Mutations in an antibody Fv directed at a Planctomycetaceae thioredoxin

The surface around the Trp-Cys-Pro-Pro-Cys motif of this Planctomycetaceae thioredoxin poses a mixed chemical problem. Nonpolar rings lie among charged side chains and polar backbone groups, so a binder must cover hydrophobic surface without stranding polar atoms. All structures and changes in binding described here were computed, not measured.

Target sequence: MSTSTQSAVLTLEDATFDVQVRQSKQPVLVDVWATWCPPCRILGPTIDALAEDFAGRAVIGKLDADQAPQTVSALGVSALPTVLIFQDGEVVKRLVGVHSKEAYTAVLDQLLD

Starting Fv: VH: QVQLKQSDAELVKPGASVKISCKASGYVSPFSYVHWVKQKPEQGLDWIGYIQPETGETKYNEKFKDKVTLTADKSSSTASMHLNSLTSEDSAVYFCKRYERKLLYWGQGTTLTVSS VL: DILMTQSHKFMSTSVGDRVSITCKASQDVRKYLAWYQQKPGRSPKVLIYSATSRYTGVPDRFTGSGSGTDFTLTISNVQSEDLTDYFCQQDWLPPETFGVGTKLELK

Here is the predicted structure of the unmutated complex.
């Protein structure tokens, strides 16, 4: 199976984080991860699916802890993966570790009501 | 730079238990995982599992689930692999490895010999 | 489990030659593929990570290529110190799995 070309997941960086996340008018789900993090790979398909499910309604992005150290430090992230869900520029939910797609979906659905 | 130093070679009797340690020197990221690998002569390498030292999270290859227990001590920067109920099939060189950012570090290996 | 297959256990070559070692994954591992060199009694040494990226300090005669399921390590201008063991590893999904290796020998 090949899915190399069809990701709706936004790549987040230190330089663009404020605009893409804190200034977003939509809820933003941020997956804080690293390439060498084994459970982050298990979560990847879930993040991809959320991006497709919420296209146009919420922003789904990934923040590489090795590439964005300033933002990761500012967010207080100490374990990977950590999912942060933002509304109106503020973190409204922090989920440490791997959770089910349904858990993330429930939070996003609640914010979209 | 990170350097991984493993404990000395062990010669043990069948049925015994052993602990193999892996100590990191230098800075290690709190996000880093410690992986363990088994290598027997004439066979490939087998991935045993990993531990995340900050959270205690472990993942084991099903092949080793009942043989191995992984632990870590943050204060000493040491990860340990405990092998129980040793048999001759456990004789091998065991490696720890750790990812630090984009770099991959391997320990020097610990030779375990199980012999009556 | 993702099976990593190296089709040749042994390959004969001469100093100065170009040799290619192949590795096939039983399912798509994207670019989560590493190549290692291992000399007898030593720890594996990383040559290539992410399928194509040369590790720091590795001579540019070592080149990795491929993605998905088919990967190749190419050694150009083989040197006498290159006559040793090479294996691939996927770290896409646990359990991480390794090829059984290819020993490069003098012809």
């Amino acid at each position: 199976m090949s899915t190399s070309t069809q990701s709706a997941v936004l790549t987040l960086e230190d330089a663009t984080f404020d605009v893409q996340v804190r200034q977003s008018k939509q809820p933003v789900l941020v997956d804080v991860w690293a390439t060498w993090c084994p459970p982050c790979r298990i979560l990847g398909p879930t993040i991809d699916a959320l991006a497709e499910d919420f296209a146009g309604r919420a922003v789904i992005g990934k923040l590489d802890a090795d590439q964005a150290p300033q933002t990761v430090s500012a967010l207080g992230v100490s374990a990977l993966p950590t999912v942060l869900i933002f509304q109106d520029g503020e973190v409204v939910k922090r989920l440490v570790g791997v959770h089910s797609k349904e858990a993330y979906t429930a939070v996003l659905d609640q914010l979209l009501d | 730079q990170v350097q991984l130093k493993q404990s000395d070679a062990e010669l043990v009797k069948p049925g015994a238990s052993v602990k193999i340690s892996c100590k990191a020197s230098g800075y290690v990221s709190p996000f880093s995982y410690v992986h363990w690998v088994k290598q027997k002569p004439e066979q490939g390498l087998d991935w045993i599992g990993y531990i995340q030292p900050e959270t205690g999270e472990t993942k084991y290859n099903e092949k080793f689930k009942d043989k191995v227990t992984l632990t870590a001590d943050k204060s000493s920067s040491t990860a340990s692999m405990h092998l129980n109920s040793l048999t001759s099939e456990d004789s091998a060189v065991y490696f720890c490895k750790r990812y630090e950012r984009k770099l991959l570090y391997w320990g020097q290996g610990t030779t375990l010999t199980v012999s009556s | 489990d993702i099976l990593m297959t190296q089709s040749h256990k042994f390959m004969s070559t001469s100093v100065g030659d170009r040799v290619s070692i192949t590795c096939k994954a039983s399912q798509d591992v994207r670019k989560y593929l590493a190549w290692y060199q291992q000399k007898p009694g030593r720890s594996p040494k990383v040559l290539i990570y992410s399928a194509t990226s040369r590790y720091t300090g590795v001579p540019d005669r070592f080149t990795g290529s491929g993605s998905g399921t088919d990967f190749t390590l190419t050694i150009s201008n083989v040197q006498s110190e290159d006559l040793t063991d090479y294996f691939c590893q996927q770290d896409w999904l646990p359990p991480e799995t390794f090829g059984v290796g290819t020993k490069l020998e003098l012809k």

HC and LC denote the binder's heavy and light chains, each numbered sequentially. Each mutant was made from, and compared with, the parent sequence, meaning the best design at that point.

(1) HC F31T was paired with LC D28W. HC Phe31, in CDR-H1, had rested against the target loop from Val77 to Leu80, while LC Asp28, in CDR-L1, had no consistent contact. The pair was predicted to reduce affinity and was dropped. No reliable binding mode emerged, possibly because small, polar threonine suited the loop poorly, although neither mutation was isolated.

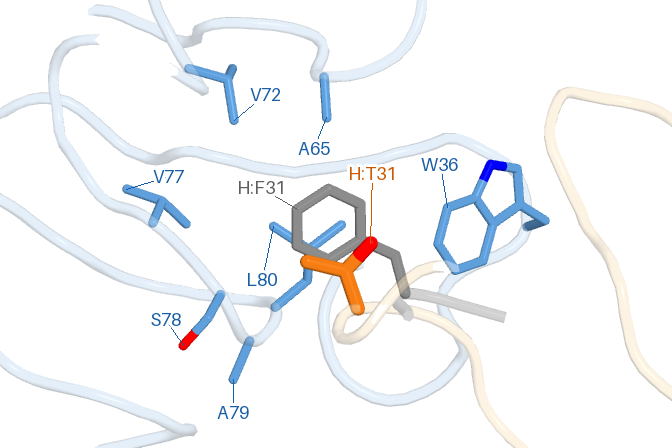
HC F31T near target Trp36 and Val77 to Leu80, with the old side chain gray, the new one orange and target residues blue. The close-ups each come from a single predicted structure, whose polar contacts are dashed; only those that persist from model to model count as bonds in the text.

(2) HC R101G removed a CDR-H3 arginine that formed a salt bridge with target Asp66 and, through its backbone, a hydrogen bond to target Trp36. The mutant underperformed the parent sequence in predicted binding. Its placement was uncertain, plausibly because glycine both removed the charge pair and loosened the loop.

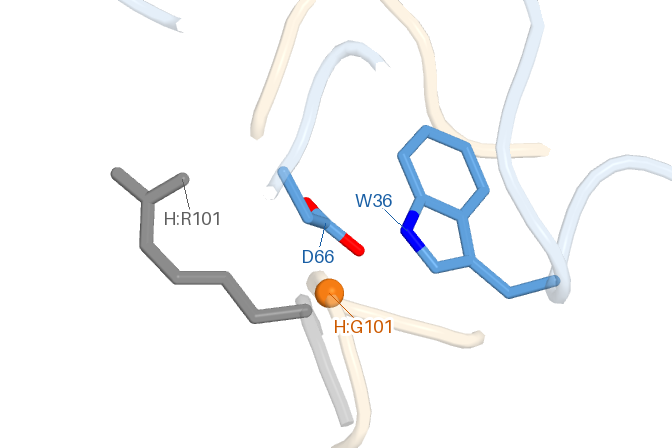
HC R101G beside target Trp36 and Asp66.

(3) HC F31Q and HC Y50F altered the ring covering target Val77 to Leu80 and the CDR-H2 ring lying against target Pro38 and Pro39. Together they were predicted to be detrimental to binding. The complex could not be modelled with confidence; a polar amide on a largely nonpolar loop, or the missing hydroxyl, may have been responsible.

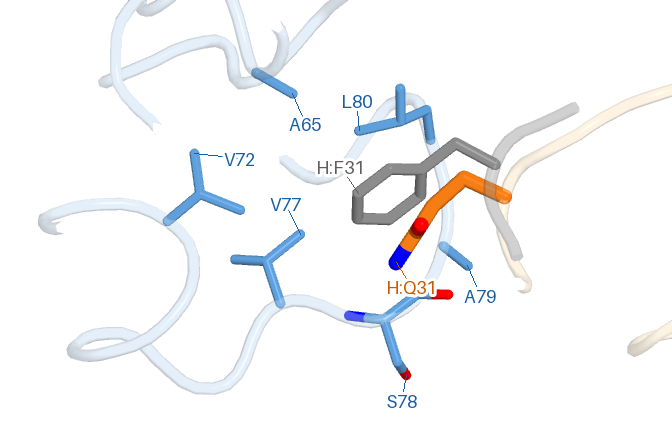
HC F31Q, superimposed on the parent's pose, near target Val72 and Val77 to Leu80.

(4) HC Q52E placed a charge at a CDR-H2 position with no persistent target contact. The result was a looser predicted binder than the parent sequence. It had no dependable pose, and the earlier contacts offered no explanation.

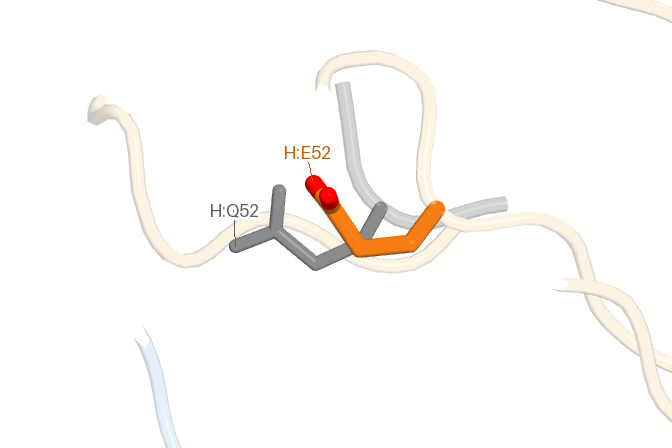
HC Q52E, with no target residue close enough to be drawn.

(5) HC F31L was combined with HC Y33H. In CDR-H1, Phe31 had covered target Val77 to Leu80, while Tyr33 lay against target Cys37, Pro38 and Pro39 and hydrogen-bonded to the Leu80 backbone. The prediction classed the pair as affinity-reducing. The interface was left undefined, and either smaller side chain could have given up useful packing.

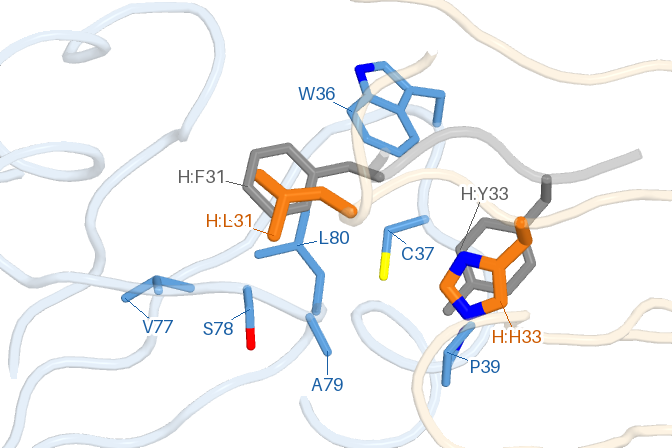
HC F31L and Y33H near target Trp36, Cys37, Pro39 and Val77 to Leu80.

(6) HC K102I and LC D28Y replaced a CDR-H3 lysine that grazed target Trp36 and Gln67 and an aspartate with no regular target partner. This mutant was expected to bind less well than the parent sequence. No clear pose was obtained, but isoleucine may have been a poor neighbour for the polar patch around target Gln67.

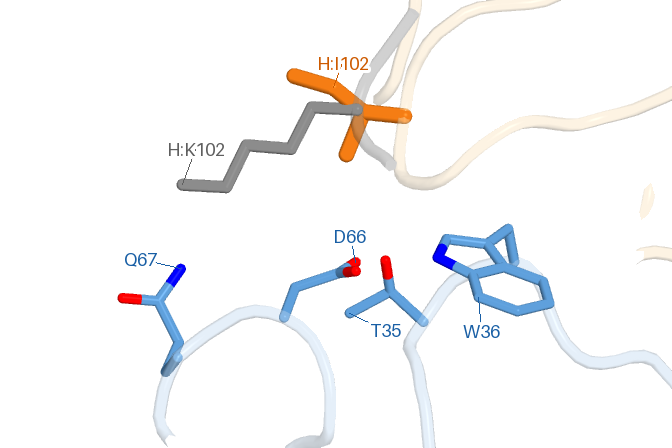
HC K102I near target Thr35, Trp36, Asp66 and Gln67.

(7) HC E57I came with LC D28K. HC Glu57, in CDR-H2, had only brushed target Pro39, and LC Asp28 made no lasting contact. Applied together, the mutations were predicted to impair binding. The geometry was unresolved and the cause unclear. The starting Fv remained the parent sequence.

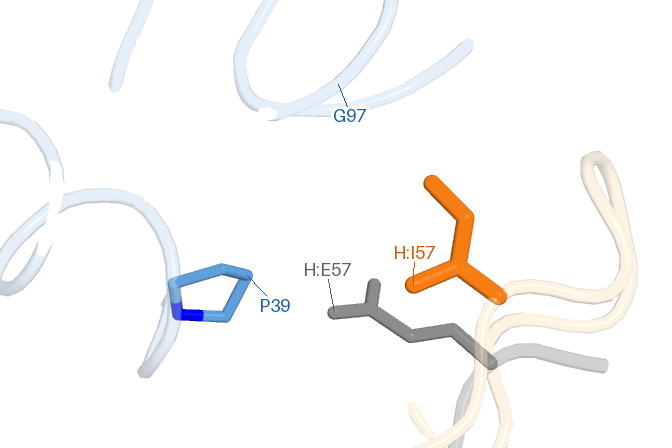
HC E57I near target Pro39 and Gly97.

(8) HC Y33F was evaluated with HC K102R. The tyrosine had covered target Cys37 to Pro39 and bonded to the Leu80 backbone, while the lysine lightly touched target Trp36 and Gln67. The result was a far tighter predicted binder, which became the parent sequence. HC Phe33 kept the packing and added target Trp36, and HC Gln52 took over hydrogen bonding to Leu80. HC Arg102 only skimmed target Trp36 and Asp66. At target Arg41, the LC Asp91 salt bridge disappeared and a hydrogen bond from the LC Trp92 backbone appeared. Losing the hydroxyl may have let the ring settle onto the nonpolar motif, although the mutations were not separated.

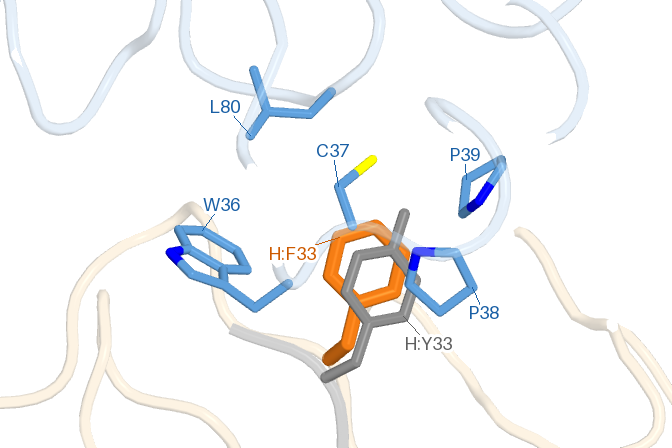
HC Y33F beside target Trp36 to Pro39 and Leu80.

(9) HC R102Q neutralized the arginine at the fringe of target Trp36 and Asp66. It was computed to be roughly affinity-neutral and was not retained. The glutamine packed against Asp66, suggesting that a long polar side chain sufficed without a positive charge.

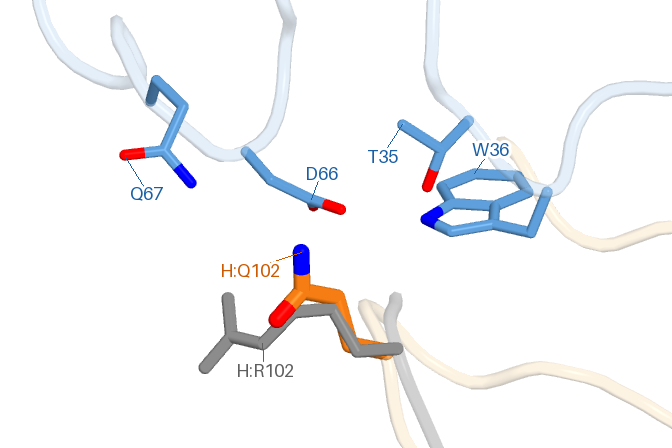
HC R102Q near target Thr35, Trp36, Asp66 and Gln67.

(10) HC E57I and HC R102L replaced a glutamate now resting on target Pro39 and the arginine bordering target Trp36 and Asp66. The mutant fell far short of the parent sequence in predicted binding. It could not be placed reliably. Both positions may prefer polar side chains, consistent with mutants 6 and 7.

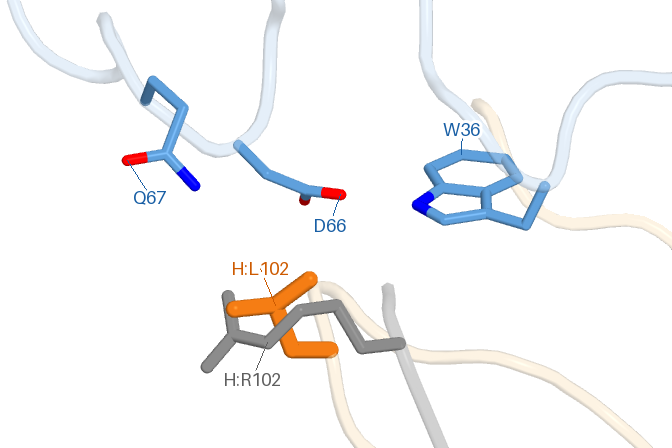
HC R102L near target Trp36, Asp66 and Gln67.

(11) HC Y50R was paired with LC D91E. The tyrosine had covered target Pro38 and Pro39, and the CDR-L3 aspartate bonded through its backbone to target Arg41. The pair was predicted to be highly detrimental to binding. No trustworthy pose resulted. Aromatic rings stack well on proline, so losing one was a plausible cause, though the longer LC side chain may have contributed.

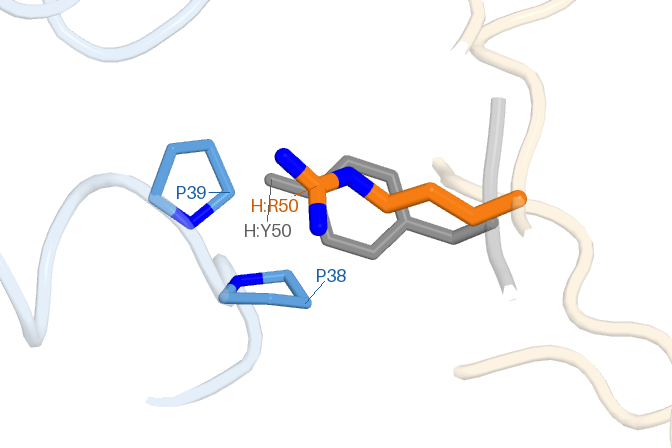
HC Y50R beside target Pro38 and Pro39.

(12) HC F31L, alone this time, replaced a ring that now contacted target Trp36, Val72 and Val77 to Leu80. This gave a tighter predicted binder, which was carried forward. Leucine kept only the contacts from Val77 to Leu80, so fit to the loop may have mattered more than reach. The loss in mutant 5 therefore probably reflected HC Y33H or the different background.

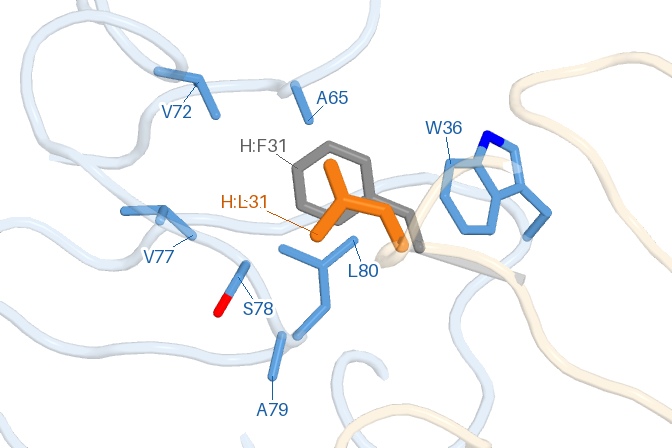
HC F31L near target Trp36, Val72 and Val77 to Leu80.

(13) HC E57F and HC Y99F changed a glutamate marginally touching target Pro39 and Leu80 and a CDR-H3 tyrosine lying against target Trp36. The prediction marked the pair as strongly affinity-reducing. HC Phe99 still met Trp36, but HC Phe57 found no stable contact, and LC Trp92 lost its backbone hydrogen bond to target Arg41. Removing polar groups at either position may have shifted the Fv on the target.

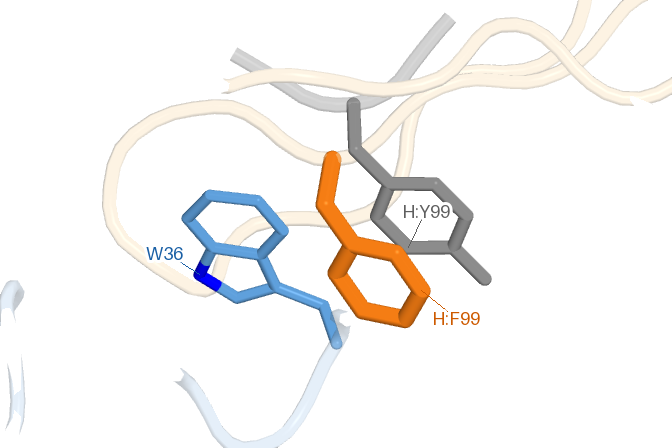
HC Y99F beside target Trp36.

(14) HC Q52E recurred, with the glutamine now touching target Ala79 and hydrogen-bonding to the Leu80 backbone. The mutant was predicted to underperform the parent sequence. Glutamate preserved both interactions, so contacts did not explain the loss. Added negative charge near HC Glu54 and Glu57 might have been unfavourable both here and in mutant 4.

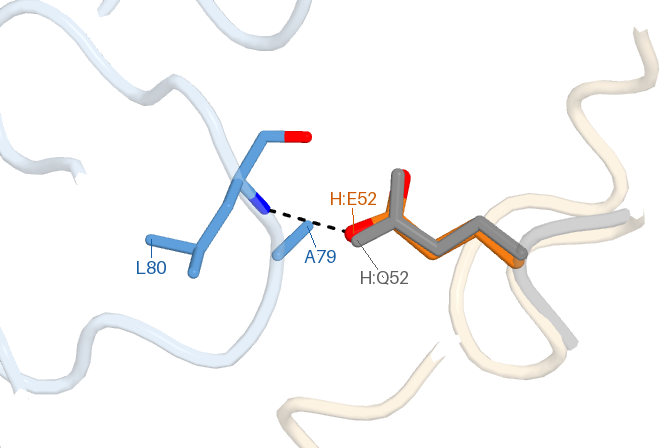
HC Q52E beside target Ala79 and Leu80.

(15) HC F33H and HC E54Y replaced the ring spanning target Trp36 to Pro39 and a CDR-H2 glutamate adjoining target Ser78. In this binder, they were predicted to harm binding severely. No convincing complex was obtained. As in mutant 5, histidine may have been too polar for the motif, but it was never tested alone.

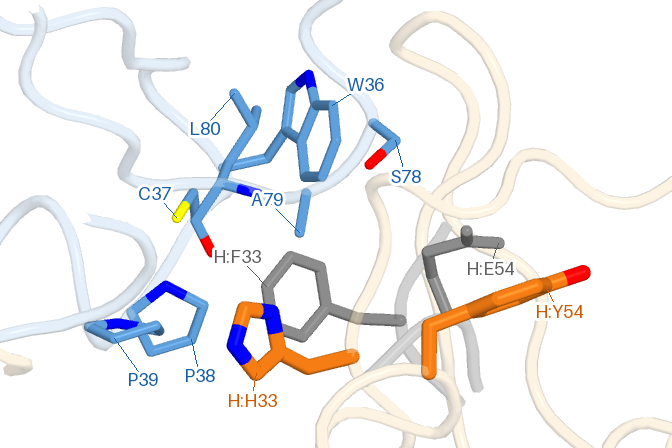
HC F33H and E54Y near target Trp36 to Pro39 and Ser78 to Leu80.

(16) HC L31P and HC Y99H changed the residues lying against target Val77 to Leu80 and target Trp36, respectively. The resulting binder was modelled as tighter than the parent sequence and replaced it. HC Pro31 covered Ser78 to Leu80, and HC His99 stayed on Trp36. HC Arg102 gained a backbone hydrogen bond to target Asp66, and LC Tyr32 reached target Thr35. Proline may have stiffened CDR-H1, or the smaller polar ring may have let CDR-H3 approach more closely.

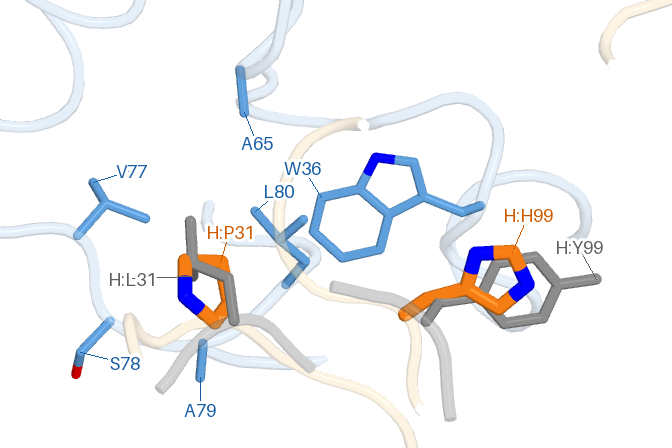
HC L31P and Y99H near target Trp36 and Val77 to Leu80.

Mutant 16 was the best design overall, with far better predicted binding than the starting Fv. It carried HC F31P, Y33F, Y99H and K102R, with the LC unchanged.

Final Fv: VH: QVQLKQSDAELVKPGASVKISCKASGYVSPPSFVHWVKQKPEQGLDWIGYIQPETGETKYNEKFKDKVTLTADKSSSTASMHLNSLTSEDSAVYFCKRHERRLLYWGQGTTLTVSS VL: DILMTQSHKFMSTSVGDRVSITCKASQDVRKYLAWYQQKPGRSPKVLIYSATSRYTGVPDRFTGSGSGTDFTLTISNVQSEDLTDYFCQQDWLPPETFGVGTKLELK

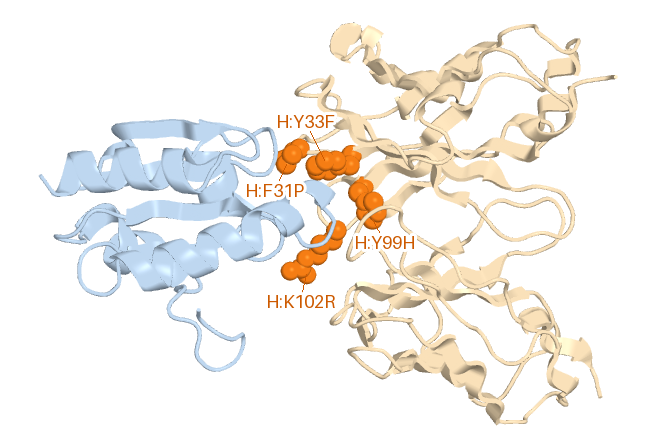
The final complex, with the target pale blue, the binder pale orange and side chains that differ from the start as orange spheres.

Taken together, the predictions favoured a compact nonpolar centre with a polar rim. In the centre, they favoured phenylalanine at HC 33 over target Trp36 to Pro39, tyrosine at HC 50 on the two prolines, and leucine or proline at HC 31 against target Ser78 to Leu80. Around it, they favoured a neutral amide at HC 52 for the target Leu80 backbone, a polar aromatic ring at HC 99 for target Trp36, and arginine at HC 101 with arginine or glutamine at HC 102 near target Asp66. Target Arg41 was held by LC Tyr32 packing and by the backbones of LC Asp91 and Trp92, apparently without needing a salt bridge.

The clearest changes to avoid, each predicted to weaken binding by itself, were glutamate at HC 52 and glycine at HC 101. On the weaker evidence of paired mutations, the predictions also disfavoured polar residues at HC 31, histidine at HC 33, arginine at HC 50, and hydrophobic residues at HC 57 or HC 102.